Q: Which surface of the target does this minibinder cover?

A: A largely hydrophobic patch of strands and neighbouring loops on an Ecp2 effector protein domain-containing protein from Trichoderma. All structures and outcomes here are computed predictions, untested by experiment.

Q: The target sequence is: MQLSVLLPFTFAFLASAAKGADPVPDPFALVFSHENYKGSQTLVDNQCTPLDSLYIGSIFIPTIKDHTIKCFFYNDEDCIHDSVVISYAISETSIPTKISDQIMAAECLYF

The starting binder, 67 residues long, is: MKEIIKVAYNVDGEEFIVKFEKIGDKYILYLIDKDGEEYYLADAPTNDIDLAKILGYIYAEKEKKAQ

The two are predicted to dock like this:
């Protein structure tokens, strides 16, 4: 028996509320081409984002109360789970070149 | 000691006021509505106000889209 009917009440229909949109936006981080949040920036969100032609030196991750944003870097352009090279749950000022050279894509999720 | 900065962002012709409250080594970001009510957005884990302001704009864009 499906008990999900209990109360998705705020989910499906508060999309109609003009105010009070979902208070937790989709996760994201900023990936920078150089260390220390310098150089060109690329927004990585909850969709698989290609990075295969980009230099990756640092990642800046906002912190949201009661939620953890964790960003995964993959050596596959389609973000296949077995292709994770490294992940970050907090901002990193210096991504090692040996790691950065392997990266093809990234994706951020709430945990 | 708390340091407070407010920035007005223009997103597609609509103004969004974001308050940045510096506490220790981070900024706490709030959206300020027309009635002066404050809504928590996120923490920017940086002492660099310019980097925190980049987050402020992104969150203002997300707020616009959620309307």
């Amino acid at each position: 028996m499906q008990l999900s009917v209990l109360l998705p009440f705020t989910f499906a229909f508060l999309a109609s509320a003009a105010k009070g949109a979902d208070p937790v936006p989709d996760p994201f981080a900023l990936v920078f081409s150089h260390e220390n949040y310098k150089g060109s920036q690329t927004l990585v969100d909850n969709q698989c984002t290609p990075l295969d032609s980009l230099y990756i030196g640092s990642i800046f991750i906002p912190t949201i109360k009661d939620h953890t944003i964790k960003c995964f870097f993959y050596n596959d352009e389609d973000c296949i789970h077995d292709s994770v090279v490294i992940s970050y749950a907090i901002s990193e000022t210096s991504i090692p070149t040996k790691i950065s050279d392997q990266i093809m894509a990234a994706e951020c999720l709430y945990f | 000691m708390k340091e407070i900065i407010k920035v007005a962002y223009n997103v597609d012709g609509e103004e969004f006021i974001v308050k940045f409250e510096k506490i220790g080594d981070k900024y706490i970001l709030y959206l300020i509505d027309k009635d002066g009510e404050e809504y928590y957005l996120a923490d920017a884990p940086t002492n660099d106000i310019d980097l925190a302001k980049i987050l402020g704009y992104i969150y203002a864009e997300k707020e616009k889209k959620a309307q």

How do they meet?

A: The binder's fourth strand runs alongside target T63 and K65, and the following loop rests on target F60. Its helix covers target P25, F28, L30, F32, Y37, L43, F60 and P62.

Q: What does L55I, in the binder's helix, do?

A: It comes out far behind the start in the prediction. L55 nestles against target F28, F60 and P62, whereas the variant cannot be placed reliably. Isoleucine branches closer to the backbone and may fit poorly among these neighbours.

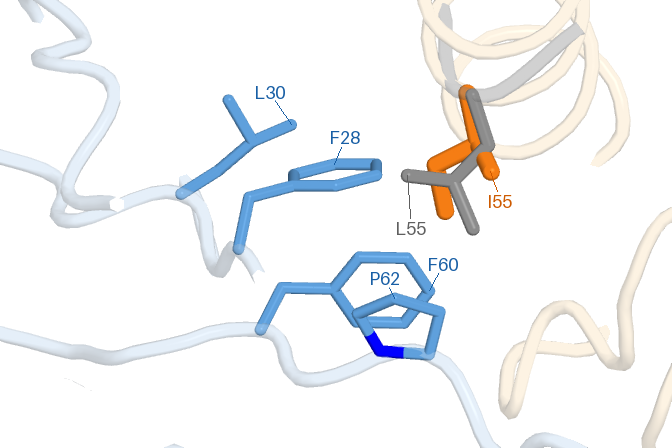
L55I overlaid on the earlier pose, with the old side chain gray, the new one orange, and target F28, L30, F60 and P62 blue. These views use one predicted model apiece and draw its polar contacts as dashes; the discussion ignores those that don't recur across predictions.

Q: And I54N, next door?

A: The prediction is essentially unchanged. I54 touches target L30, while asparagine hydrogen-bonds to target Q41 in a shifted pose. One contact may offset the other, and I54 stays.

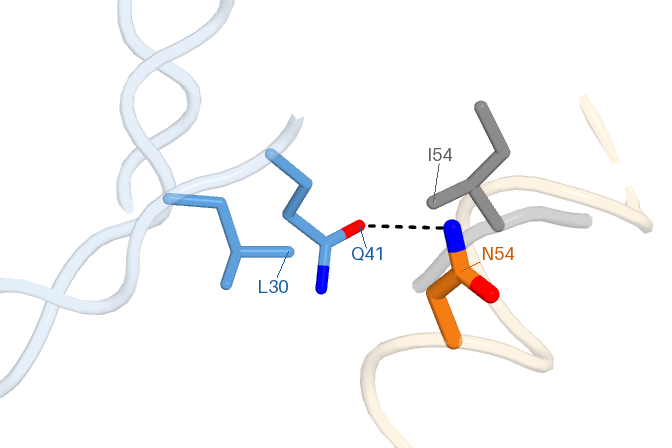
I54N beside target L30 and Q41.

Q: How does L51Y, earlier in the helix, fare?

A: It underperforms badly in silico. L51 sits among target F32, Y37 and F60, and tyrosine leaves the binding mode uncertain. This aromatic cluster may lack room for another ring.

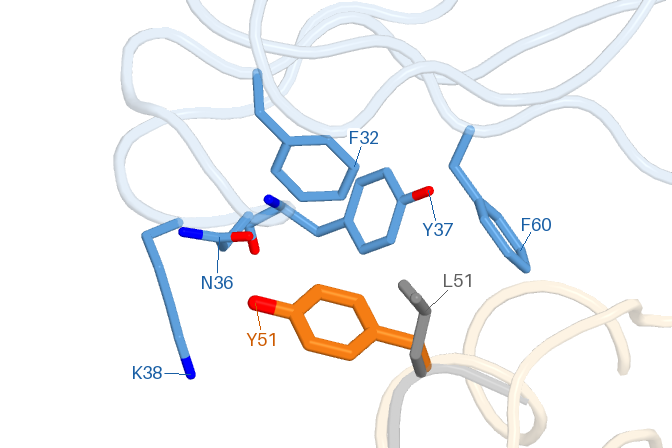
L51Y on the earlier pose, near target F32, Y37 and F60.

Q: What about P45K in the binder's loop?

A: It is computed to be highly unfavorable. P45 lies against target F60, and no dependable complex emerges with lysine. Proline probably supplies both a rigid turn and a nonpolar face for the ring.

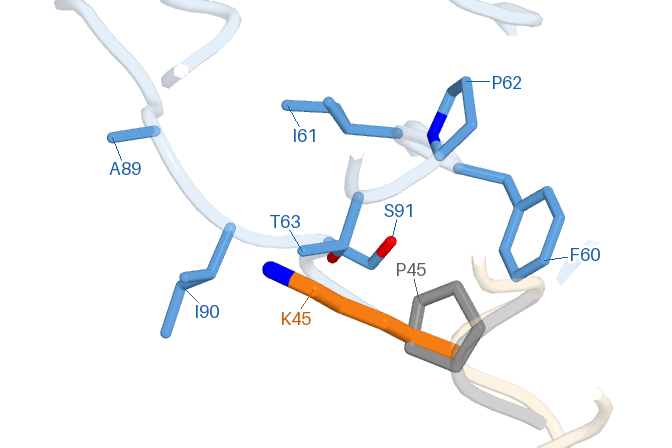
P45K on the earlier pose, near target F60, P62 and S91.

Q: What happens with A42Y, in the fourth strand?

A: The modelled interface deteriorates sharply. A42 only grazes target P62, T63 and I64, and with tyrosine the binder's position becomes unclear. That light contact may reflect a gap too narrow for a large side chain.

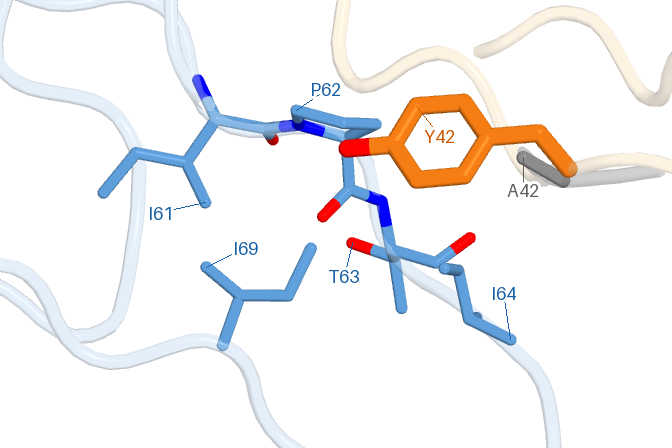
A42Y on the earlier pose, facing target P62, T63 and I64.

Q: And A42R at the same position?

A: It too falls far behind in the prediction. Alanine's light touch on the target loop gives way to an unresolved complex. Arginine and tyrosine differ chemically, so their shared bulk is the likely problem.

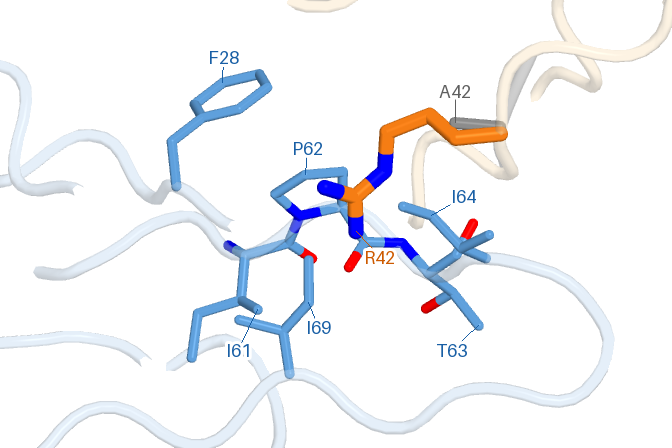
A42R on the earlier pose, facing target P62, T63 and I64.

Q: Back on the helix, what does K62M do?

A: It is expected to reduce affinity greatly. K62 leans on target P25 and F28, while the methionine variant has no trustworthy placement. Methionine is similarly long, so the charge may matter, perhaps because target D26 is nearby.

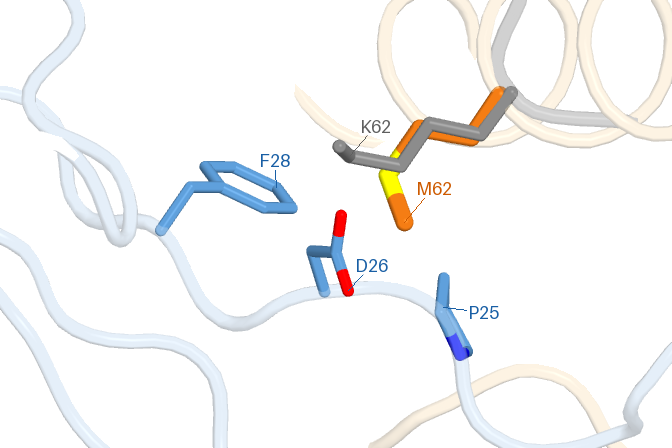
K62M on the earlier pose, with target P25, D26 and F28.

Q: And Y59R, one turn away?

A: This design underperforms by a wide margin in silico. Y59 contacts target P25 and F28, and arginine yields no convincing arrangement. An aromatic ring plausibly suits those nonpolar partners better than a flexible, charged chain.

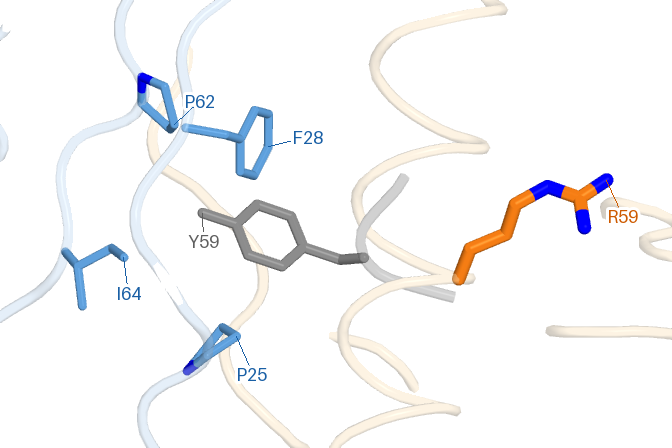
Y59R on the earlier pose, with target P25, F28, P62 and I64.

Q: What comes of E63I, also in the helix?

A: It comes out ahead in the prediction and becomes the best design so far. Neither glutamate nor isoleucine touches the target consistently, so the contacts do not explain the gain. E63I is carried forward.

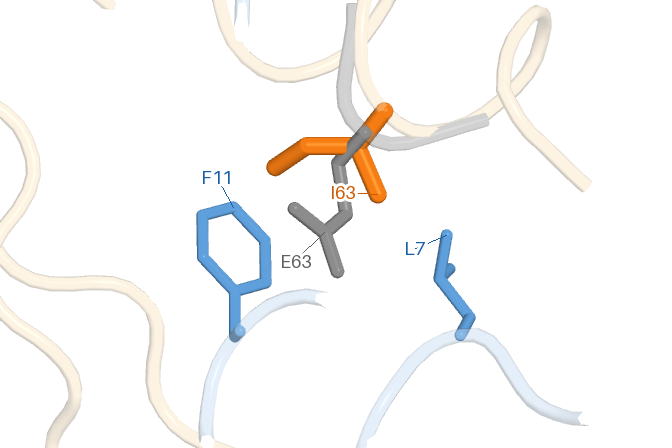
E63I with the old binder overlaid on the new pose, near target L7 and F11.

Q: On that background, how does D43K in the strand do?

A: It is computed to be strongly unfavorable. D43 rests against target T63, and their backbones share a hydrogen bond. With lysine the complex is uncertain, suggesting that the side chain matters even where the bond uses the backbone.

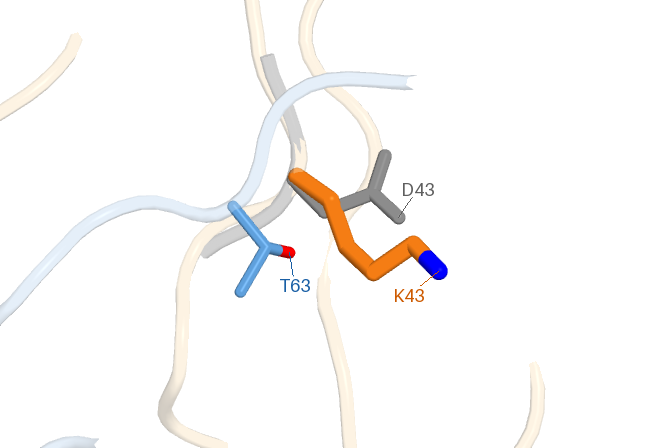
D43K on the earlier pose, beside target T63.

Q: What about Y40F, in the same strand?

A: The modelled interface deteriorates severely. Y40 lies along target K65 and hydrogen-bonds to its backbone, whereas phenylalanine gives no reliable pose. Only the hydroxyl is removed, which points to its role as an anchor.

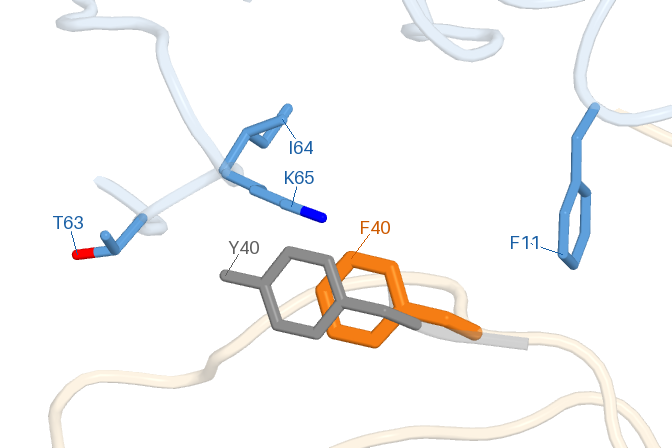
Y40F with target F11, T63, I64 and K65.

Q: And D43S?

A: It comes out far behind the best design so far in the prediction. Serine keeps the backbone bond to target T63 but loses the packing there. The pose shifts, and binder Y40 loses its bond to target K65. Aspartate may help hold the strand in position.

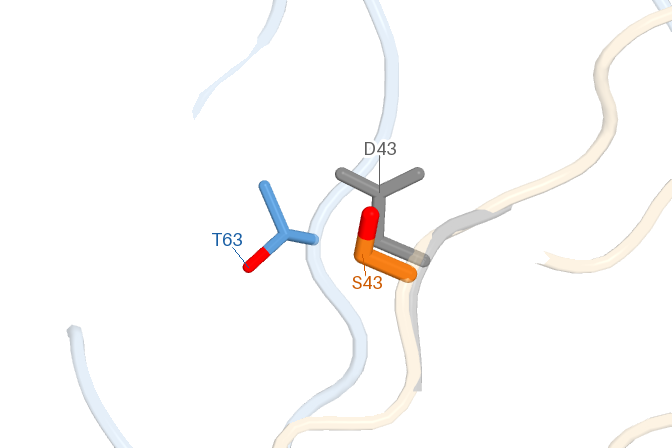
D43S beside target T63.

Q: How does Y40Q compare?

A: It is expected to reduce affinity. Glutamine makes no lasting contact in place of tyrosine's bond and packing with target K65, and binder D43 stops packing against target T63. Together with Y40F, this suggests that both ring and hydroxyl count.

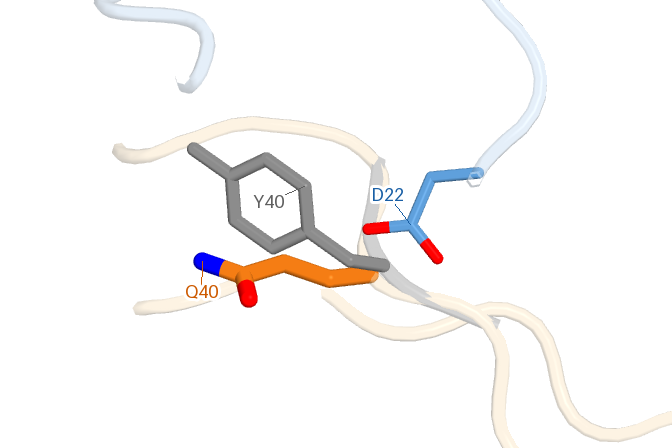
Y40Q with the old binder overlaid on the new pose, near target D22.

Q: What does A44L, at the strand's end, do?

A: The modelled interface improves, and A44L is kept. Alanine merely brushes target F60, while leucine reaches both F60 and P62, probably filling spare hydrophobic space. As the pose shifts, binder L55 trades target P62 for L30, binder Y59 picks up target P62, and binder Y40 gains a backbone hydrogen bond to target D22.

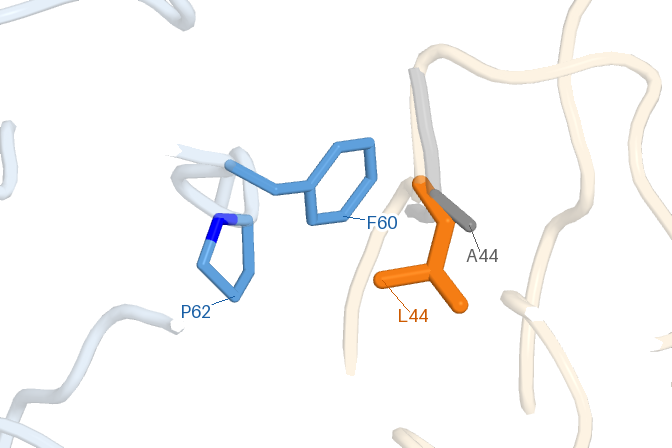
A44L with target F60 and P62.

Q: What does L55I do on top of A44L/E63I?

A: It outperforms that design in silico and is carried forward. Isoleucine meets the same target F28, L30 and F60 as leucine. Binder Y40, D43 and I63 lose contacts with target D22, T63 and P23 respectively, so contacts alone do not explain the gain. The same change is very unfavorable in the starting design; the shift accompanying A44L may accommodate it, though E63I could also contribute.

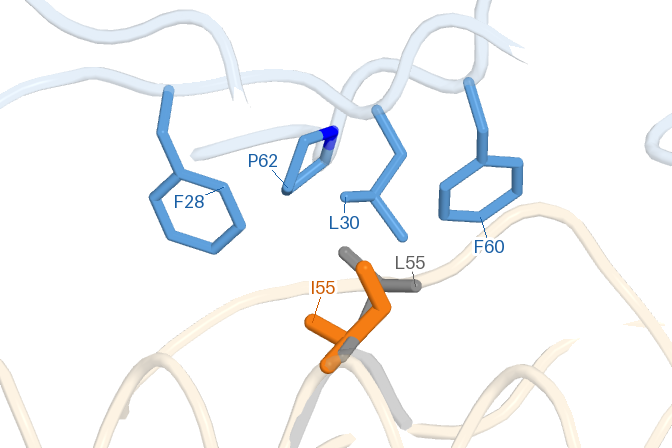
L55I among target F28, L30, F60 and P62.

Q: And K65T, near the end of the binder's helix?

A: It is computed to be neutral and is not kept. Neither side chain steadily engages the target. The contacts just lost with target D22, T63 and P23 return without evident benefit.

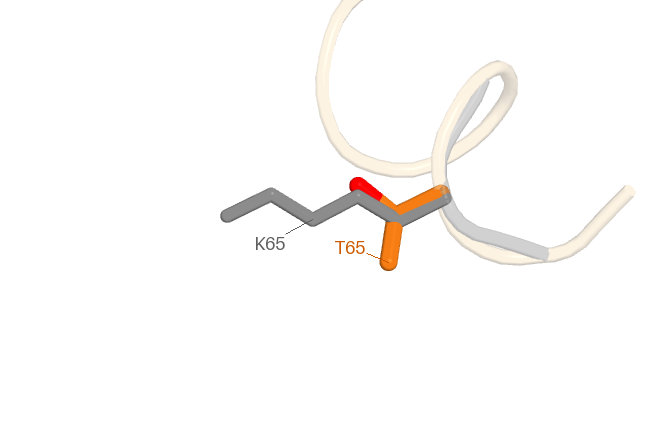
K65T, with no target residue close enough to draw.

Q: How about L41R, in the strand?

A: It underperforms heavily in silico. Both residues only skim target I64, but binder Y40 loses its bond to the target T63 backbone and its packing on target K65. New contacts elsewhere with target P23 and P25 apparently cannot compensate, so leucine may help position the strand.

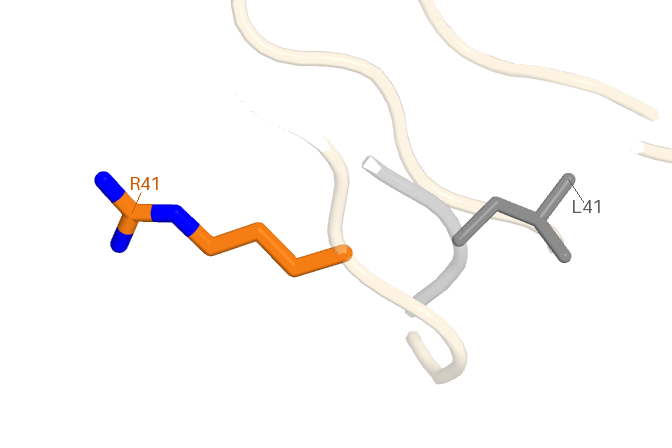
L41R, with no target residue near enough to show.

Q: And A66S, at the helix tip?

A: It comes out about level in the prediction, so alanine stays. Neither residue holds a persistent target contact, which may explain the tolerance.

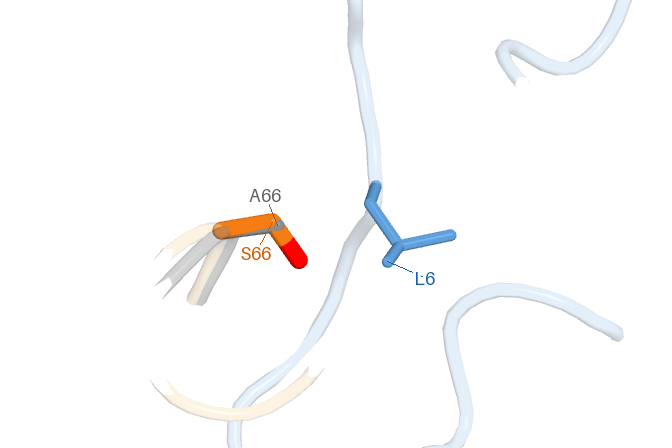
A66S with the old binder overlaid on the new pose, near target L6.

Q: Which design is best overall?

A: A44L/L55I/E63I, which comes out far ahead of the start, with a confidently predicted interface. Its sequence is: MKEIIKVAYNVDGEEFIVKFEKIGDKYILYLIDKDGEEYYLADLPTNDIDLAKIIGYIYAEKIKKAQ

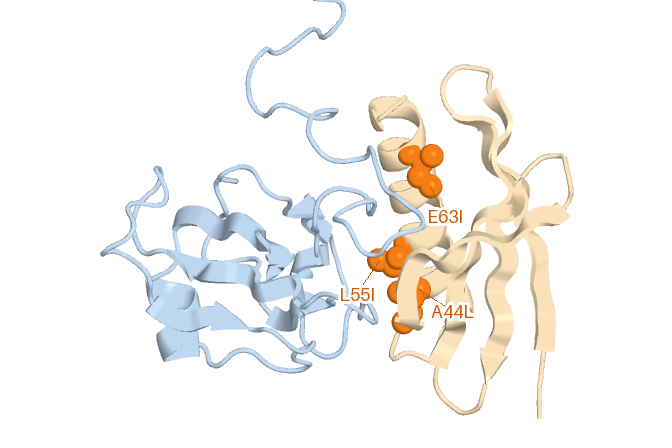
The final complex, target pale blue and binder pale orange, with the A44L/L55I/E63I side chains as orange spheres.

Q: What does this target want from a binder?

A: The predictions favor nonpolar cover for target F28, L30, F60 and P62. Binder L44, P45, T46 and L51 surround target F60, while binder I55, I58 and aromatic Y59 cover target F28. Whether leucine or isoleucine suits position 55 depends on the surrounding design.

At the edges, they favor binder Y40, with ring and hydroxyl, and D43 along the target's T63 to K65 loop, plus binder K62, which forms a salt bridge with target D45 in the final design. Isoleucine is preferred at binder position 63 for unclear reasons, while positions 54, 65 and 66 tolerate the polar changes tried.

They disfavor bulk at binder position 42, tyrosine at 51, methionine at 62, serine at 43, and positive charges at 41, 43, 45 or 59.